Biochemist: The target is a hybrid cluster-associated redox disulfide protein from Hyphomicrobiales: MTDPCAVGPDMVLDDLMRTWPATIGVLIRYRMLCIGCPINAFHTVAEACAAHGVDEACFTADLIEAAVGGERADTG

The starting binder is an antibody Fv: VH: QVQLVQSGAEVKKPGASVKVSCKASGYTFTETAMHWVRQAPGQGLEWMGRILPKKGTAKYAPRLQDRVTMTRDTSTSTVYMELSSLRSEDTAVYYCASLLNRRNYWGQGTTVTVSS VL: DVVMTQSPLSLPVTLGQPASISCKSSQSLLSEYGNNNLNWFQQRPGQSPRRLIYQVSKREPGVPDRFSGSGSGTDFTLKISRVEAEDVGVYYCLQRNAPPWLFGQGTRLEIK

Folding the sequences together gives this model.
């Protein structure tokens, strides 16, 4: 089971958003899900930050905050 | 606790191939990239590539891309690195590694010796 | 074609004295955010590498306070305020952007 505090550079964005839907808003805020963006959900946190010129430390902190405070997706 | 456990040492002849395994436990294998890094005797660290385990997609270092293949078996939480057309300069310790949160995990290393 | 260059490559140090290791990136094309993903690794004799510092200056859990990282732009530094016997090993910087990972060539720290 993935702990929100385990969010890190090698976590894949698609899996992160599926596990913690509240993180979708973070990606939108950082403009990672905009129309025409070159990044896609197959990238890792580190890859997305590099491609978009985003401060990885700030982005990761915001992801963790969203994951901890948000509703976990049902694990089935 | 996270563990990355690699297969044992290999001795190969030039021109052969080697396939090194790395079994992951203690975290959700499919959600996190796995990297491979090698170190020739007395030399520095060289990044070889990384695999995204869910879809099995990989990105390789340009110097190695024509000889390296990374695959995985999600049922055993294991990634594989295969290096073909081996040369003596491929003699090295091969490591798998992953970055989980603010933690960095490395396998114990697999010594591959290429000698005639 | 970004290269990470460490200096010195060999660093003999007297026990209890400070040590300083430099890491410089070769290209003005590095983004400021790519430079902020600068890591430092320690490899003790016979062991796998372990990360000491991530994001330029943040210590991994369990890394002693005597290790500190600093820098920005193209110039980064790892400092050990008081070298202990257990600090013997090779130190690597890693500029960790999206692939590829770019390692420095390493600095061998020895007790003289």
């Amino acid at each position: 089971m993935t702990d929100p505090c385990a969010v890190g550079p090698d976590m894949v964005l698609d899996d992160l958003m599926r596990t913690w839907p509240a993180t979708i808003g973070v990606l939108i805020r950082y403009r990672m899900l905009c129309i025409g963006c070159p990044i896609n959900a197959f990238h890792t946190v580190a890859e997305a930050c590099a491609a978009h010129g985003v401060d990885e430390a700030c982005f990761t902190a915001d992801l963790i905050e969203a994951a901890v405070g948000g509703e976990r997706a049902d694990t089935g | 606790q996270v563990q990355l456990v690699q297969s044992g040492a290999e001795v190969k002849k030039p021109g052969a191939s080697v396939k090194v395994s790395c079994k992951a436990s203690g975290y959700t294998f499919t959600e996190t990239a796995m990297h491979w890094v090698r170190q020739a005797p007395g030399q520095g660290l060289e990044w070889m590539g990384r695999i995204l385990p869910k879809k099995g997609t990989a990105k390789y270092a340009p110097r190695l891309q024509d000889r390296v293949t990374m695959t995985r078996d999600t049922s055993t939480s294991t990634v594989y690195m295969e290096l073909s057309s081996l040369r003596s300069e491929d003699t090295a310790v091969y490591y798998c590694a992953s970055l989980l949160n603010r933690r960095n995990y490395w396998g114990q290393g697999t010594t591959v010796t290429v000698s005639s | 074609d970004v290269v990470m260059t460490q200096s010195p490559l060999s660093l003999p140090v007297t026990l209890g004295q400070p040590a300083s290791i430099s890491c410089k990136s070769s290209q003005s094309l590095l983004s400021e955010y790519g430079n902020n993903n600068l890591n430092w690794f320690q490899q003790r004799p016979g062991q796998s590498p372990r990360r000491l510092i991530y994001q330029v200056s943040k210590r991994e859990p369990g890394v002693p306070d005597r290790f500190s990282g600093s820098g920005s732009g193209t110039d980064f530094t790892l400092k050990i305020s008081r070298v202990e016997a257990e600090d013997v090993g090779v130190y690597y910087c890693l500029q960790r952007n999206a692939p590829p990972w770019l390692f420095g060539q390493g600095t061998r720290l020895e007790i003289k």

Where do they meet?

Structural biologist: VH covers the target loop around D10 and reaches helical residues D15 and F42. VL lies against target E56, and both chains meet target E47. Numbering is sequential along each chain, and binder residues carry a VH or VL label. Every structure and effect on binding here comes from computation, not experiment.

Biochemist: VH R50 forms a salt bridge with target E47. Would swapping our baseline, the starting design, for the VH R50N mutant be an improvement?

Structural biologist: No, it is a large predicted setback, with no reliable bound pose. Asparagine is shorter and neutral, so it probably leaves that glutamate without a partner.

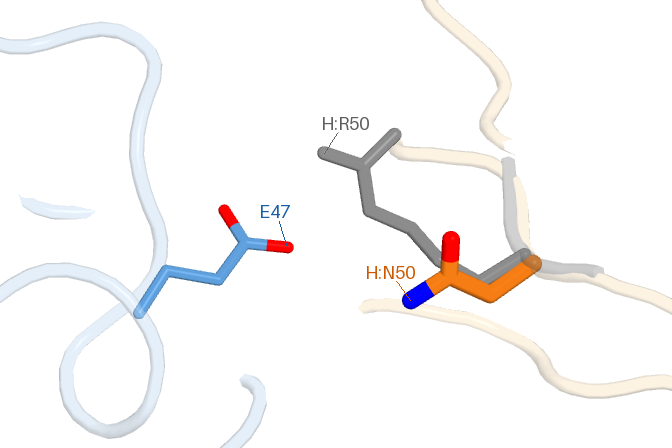
VH R50N is overlaid on the baseline pose, with the old side chain gray, the new one orange and target E47 blue. These views use one predicted model apiece and draw its polar contacts as dashes; a bond that most other predictions lack is treated as absent in the text.

Biochemist: VH K54, in CDR-H2, pairs with target D15 but sits near the like charge of target R18. Would VH K54P help or hurt?

Structural biologist: It is predicted to hurt, and the placement becomes uncertain. Losing the salt bridge may outweigh any relief from repulsion, and proline also constrains the backbone.

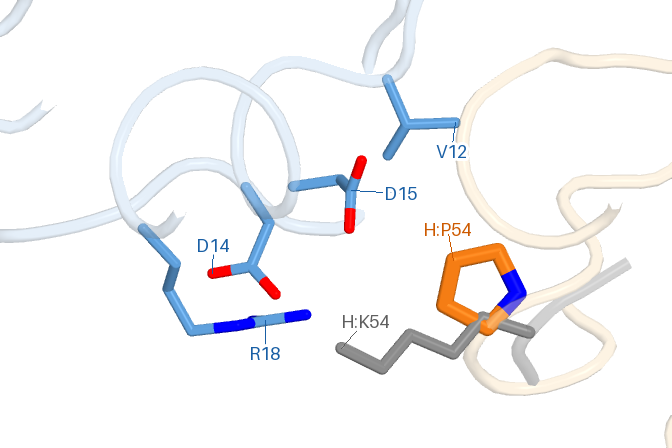
VH K54P is shown with target V12, D14, D15 and R18.

Biochemist: VL R96, in CDR-L3, rests against target P9 and forms a salt bridge with target E56. How does VL R96H affect the thermodynamic favourability of binding?

Structural biologist: It goes down in the model, leaving no dependable contacts. Histidine is shorter and mostly uncharged, so it is probably a poor partner for the glutamate.

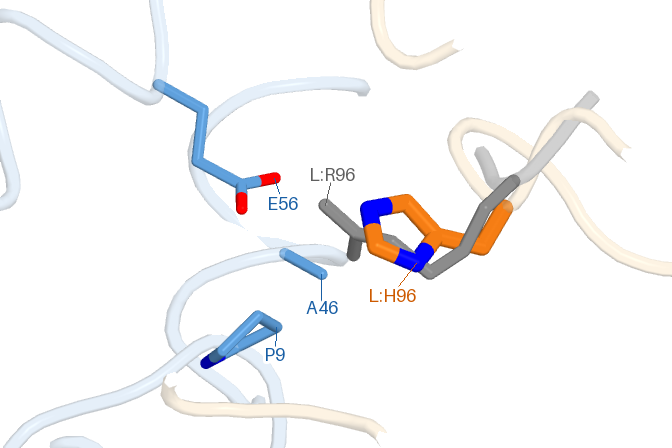
VL R96H is overlaid on the baseline pose near target P9, A46 and E56.

Biochemist: VH A33 lies against target D10, their backbones hydrogen-bonded, while VH K54 pairs with target D15. With VH A33I and K54L, would binding get stronger?

Structural biologist: No, it is expected to weaken greatly, with no clear pose. Isoleucine may crowd the loop, and leucine cannot form a salt bridge, but their effects are inseparable here.

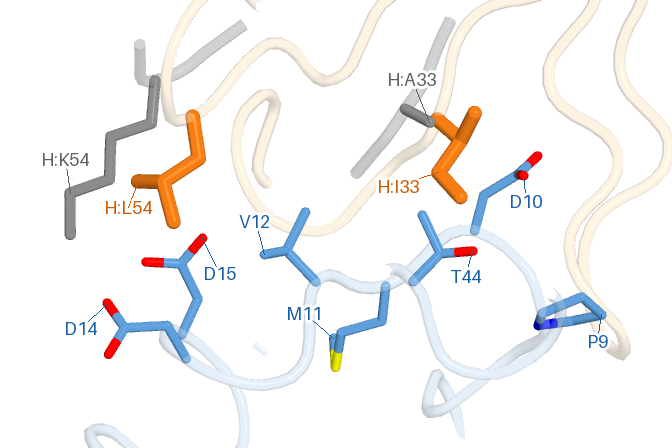
VH A33I and K54L are overlaid on the baseline pose near target D10, V12 and D15.

Biochemist: In CDR-H3, VH S98 only grazes target D10, and VH L100 brushes target A6 and G8. Do VH S98Y and L100Y reduce the binder's hold?

Structural biologist: Yes, the predicted hold is much reduced. There is no trustworthy structure to explain it, though two aromatic rings may simply not fit.

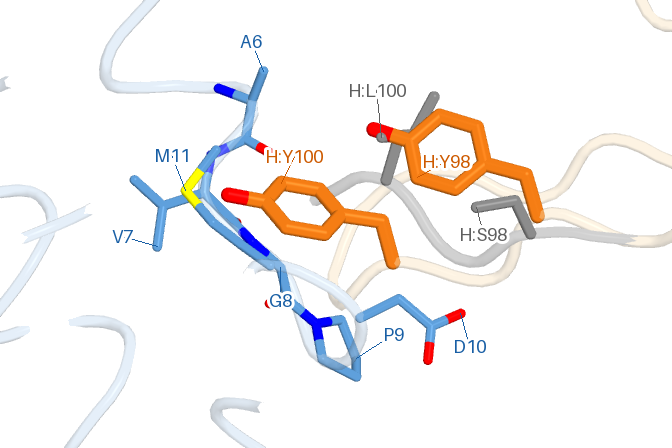
VH S98Y and L100Y are overlaid on the baseline pose near target A6, G8 and D10.

Biochemist: VH N101 touches target A6, and VL R96 engages target P9 and E56. Would a mutant with VH N101G and VL R96N improve on the baseline?

Structural biologist: No, it is a major computed setback, and the pose is unresolved. I suspect the lost arginine, given the histidine result, but this pair isolates neither replacement.

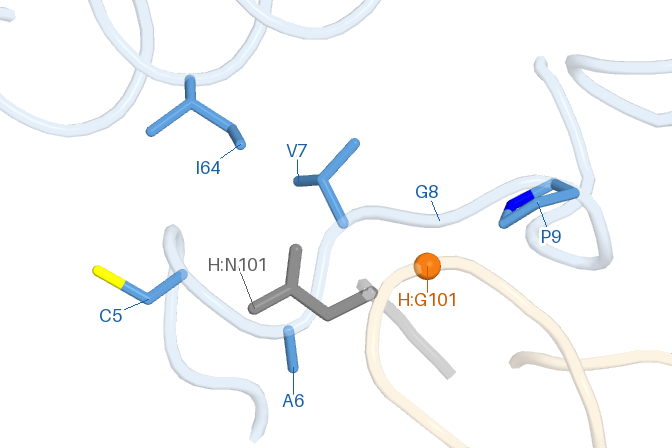
VH N101G is overlaid on the baseline pose near target C5, A6 and V7.

Biochemist: VH R50 and K54 pair with target E47 and D15, respectively. Would VH R50K with K54R help or hurt?

Structural biologist: They are predicted to hurt badly, and no convincing pose emerges. Both charges are preserved, so reach and hydrogen-bond geometry probably matter at one position or both.

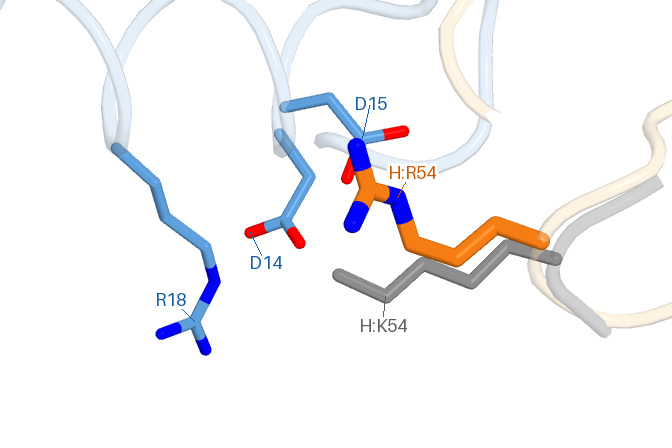
VH K54R is overlaid on the baseline pose near target D14, D15 and R18.

Biochemist: VL R96 contacts target P9 and E56, while VL N97 just reaches target A50. What do VL R96P and N97L do to the favourability of binding?

Structural biologist: It falls steeply in the prediction, with no settled arrangement. Proline removes the charge and may reshape CDR-L3; the leucine's share is unknown.

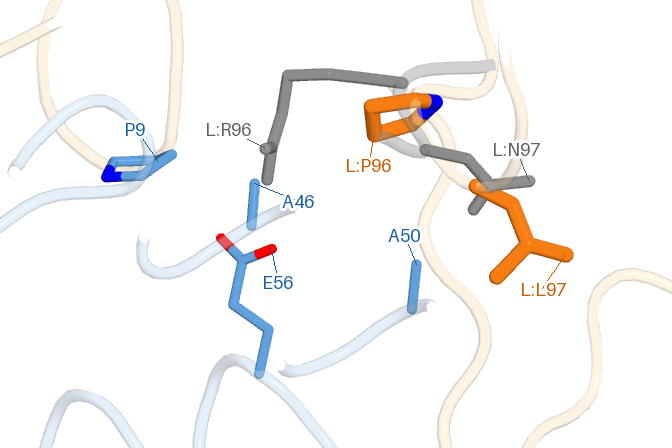
VL R96P and N97L are overlaid on the baseline pose near target P9, A50 and E56.

Biochemist: VH L99 lies against target P9 and D10, hydrogen-bonding to the latter through its backbone. VL R96 also touches target P9 and pairs with target E56. Would VH L99F with VL R96Y strengthen binding?

Structural biologist: No, modelled binding is far weaker, and the contacts are uncertain. Tyrosine cannot replace the salt bridge, and the two rings might compete for room around target P9.

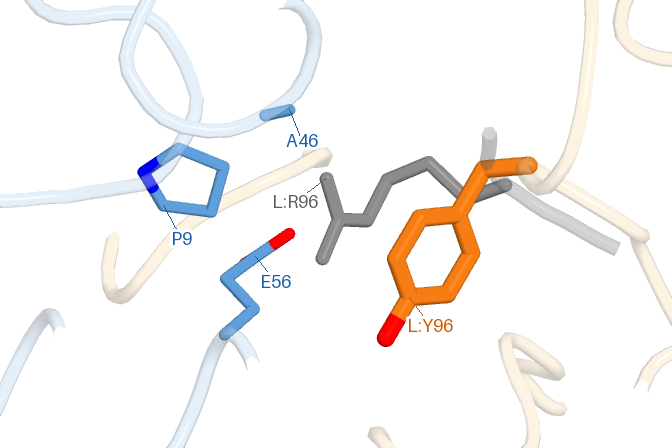
VL R96Y is overlaid on the baseline pose near target P9, A46 and E56.

Biochemist: VH E31 shares a backbone hydrogen bond with target V12, touches target D15 and hydrogen-bonds to target T19. VH L52 skims target V12, F42 and T44. Do VH E31W and L52F loosen the hold?

Structural biologist: Yes, the computed hold is much looser. Both add bulk, so crowding is plausible, but without a credible pose that remains a guess.

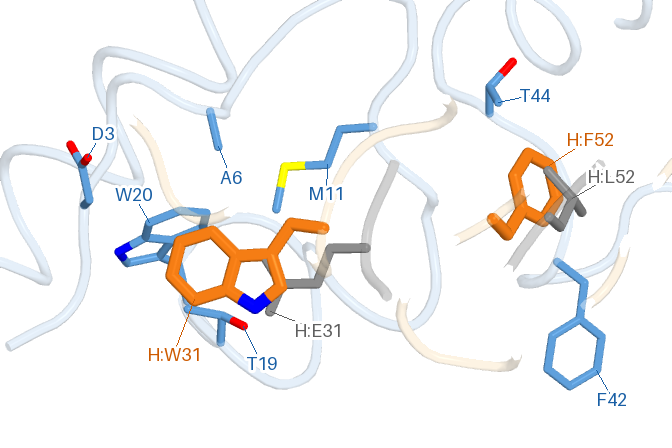
VH E31W and L52F are shown with target M11, T19, F42 and T44.

Biochemist: VH T32, in CDR-H1, touches target D10, and VH K55, in CDR-H2, leans on target F42. Would adopting VH T32F and K55R improve the binder?

Structural biologist: Yes, it is a predicted improvement, and this mutant becomes the baseline. The phenylalanine contacts target A6, D10 and M11, while the arginine stays against target F42. Broader nonpolar packing by the ring is a plausible reason, although either replacement could contribute.

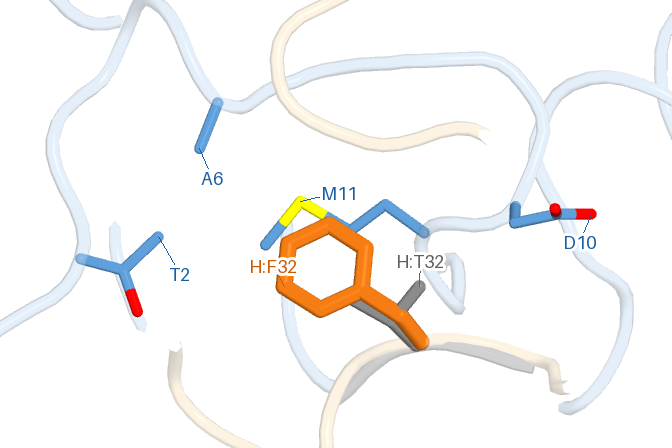
VH T32F is shown with target T2, A6, D10 and M11.

Biochemist: VH H35 hydrogen-bonds to target D10. Would VH H35T help or hurt?

Structural biologist: It hurts severely in the model, and the binder has no assured placement. Threonine can form hydrogen bonds too, but is probably too short to reach the aspartate.

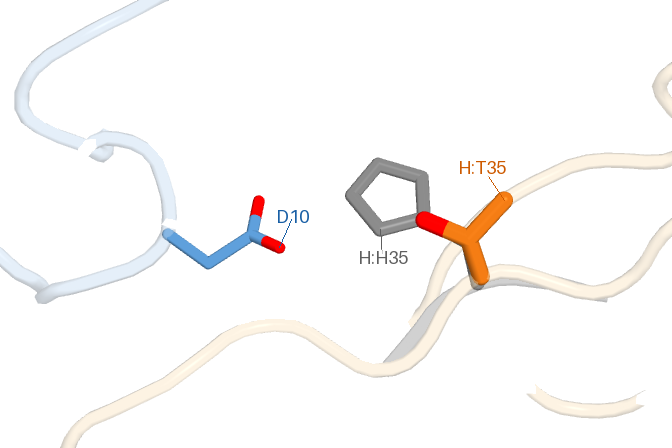
VH H35T is overlaid on the baseline pose near target D10.

Biochemist: VH N101 now shares a backbone hydrogen bond with target A6 as well as touching it. VL S31, in CDR-L1, has no consistent target contact. How do VH N101G and VL S31Y affect the favourability of binding?

Structural biologist: It goes up in the prediction, and both join the baseline. Glycine keeps the backbone bond but loses the packing, and the tyrosine finds no regular partner. VH L99 also loses its bond to the backbone of target D10, so the contacts do not explain the gain.

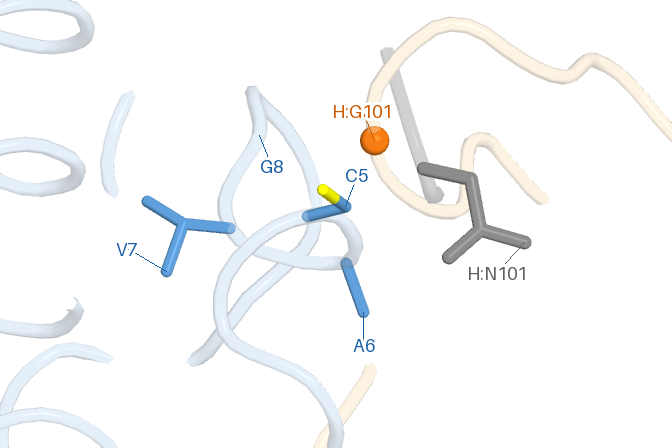
VH N101G is shown with target C5, A6, V7 and G8.

Biochemist: VH K54 still pairs with target D15, close to target R18. If the binder carried VH K54Y, would binding get stronger?

Structural biologist: No, it is expected to weaken sharply, with no well-defined pose. Like proline, tyrosine removes the positive charge, which suggests the salt bridge matters despite the nearby arginine.

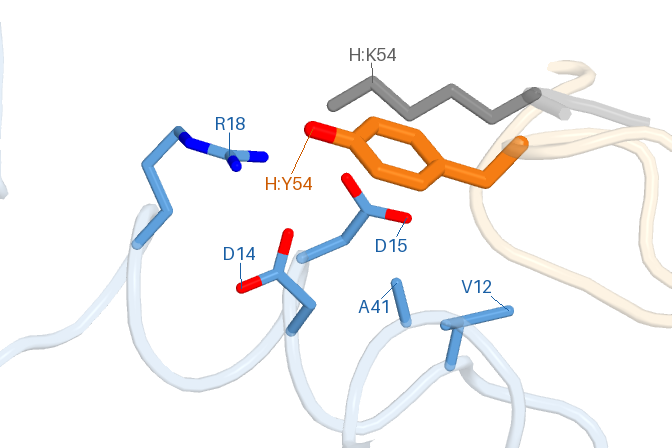
VH K54Y is overlaid on the baseline pose near target D14, D15 and R18.

Biochemist: VL G34 makes glancing contact with target D55, and VL R96 meets target P9 and E56. Do VL G34Y and R96P reduce the hold?

Structural biologist: Yes, the predicted hold drops greatly, and the new contacts cannot be assigned. Losing the salt bridge is again a likely cause, though replacing glycine might also strain CDR-L1.

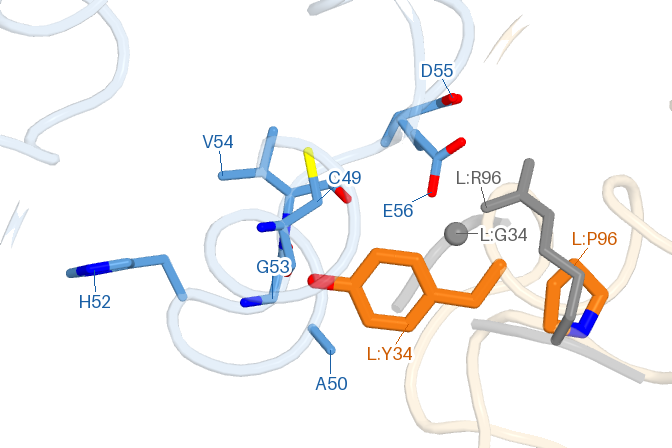
VL G34Y and R96P are overlaid on the baseline pose near target A50, D55 and E56.

Biochemist: VH L99 still touches target P9 and D10, with a hydrogen bond from its backbone to the aspartate. Would swapping the baseline for the VH L99S mutant be an improvement?

Structural biologist: Yes, the model favours it, and it becomes the baseline. Serine keeps the hydrogen bond and packing with target D10 but gives up target P9. A small polar side chain may sit more comfortably beside the aspartate, though no new contact at this position accounts for the gain.

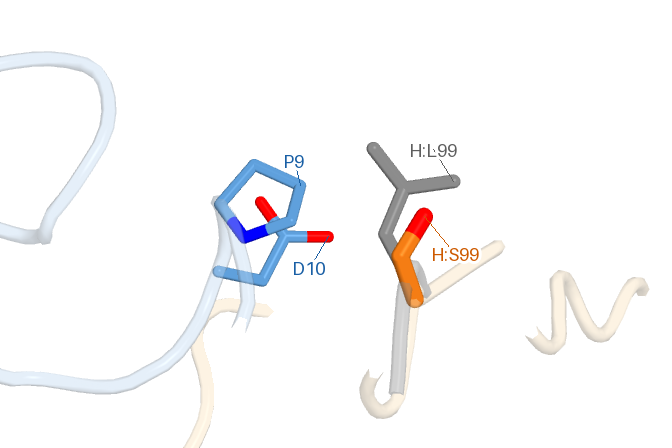
VH L99S is shown with target P9 and D10.

Biochemist: Which design is best overall?

Structural biologist: The one carrying VH T32F, K55R, L99S and N101G with VL S31Y. Its predicted binding is far better than the starting design's, and its interface is modelled with confidence. Its sequence is: VH: QVQLVQSGAEVKKPGASVKVSCKASGYTFTEFAMHWVRQAPGQGLEWMGRILPKRGTAKYAPRLQDRVTMTRDTSTSTVYMELSSLRSEDTAVYYCASSLGRRNYWGQGTTVTVSS VL: DVVMTQSPLSLPVTLGQPASISCKSSQSLLYEYGNNNLNWFQQRPGQSPRRLIYQVSKREPGVPDRFSGSGSGTDFTLKISRVEAEDVGVYYCLQRNAPPWLFGQGTRLEIK

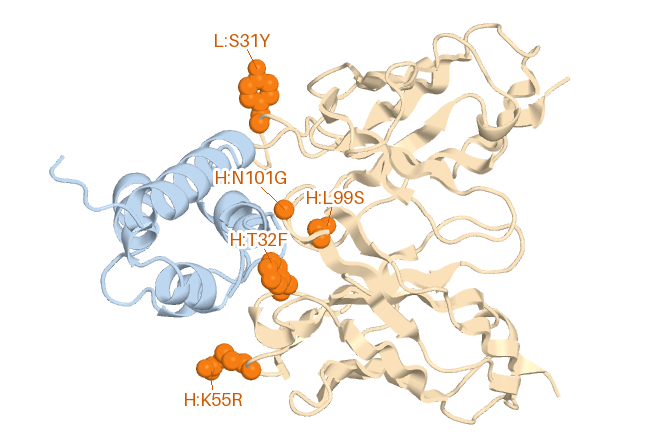
The whole final complex is shown with the target pale blue, the binder pale orange and side chains that differ from the start as orange spheres.

Biochemist: So what does this target want from a binder?

Structural biologist: The predictions favour three positive side chains facing its acids: VH R50 for target E47, VH K54 for target D15 and VL R96 for target E56. Each fares worse when replaced alone, and even exchanging arginine and lysine between the two VH positions is unfavourable.

They also favour a close polar fit around target D10, with hydrogen bonds from VH H35 and the backbones of VH A33 and S99. Serine is preferred to leucine at that last position, the only gain traced to a single replacement. Backbone bonds from VH E31 to target V12 and from VH G101 to target A6 secure the loop on either side.

Aromatic packing by VH F32 against target A6 and M11 looks useful, but it arrives together with VH R55, just as VH G101 arrives with VL Y31, so these are best kept as pairs. The predictions argue against removing the salt bridges or shortening VH H35. More tentatively, since the evidence comes from double mutants, they discourage added bulk at VH 31, 33, 52 and 98 to 100.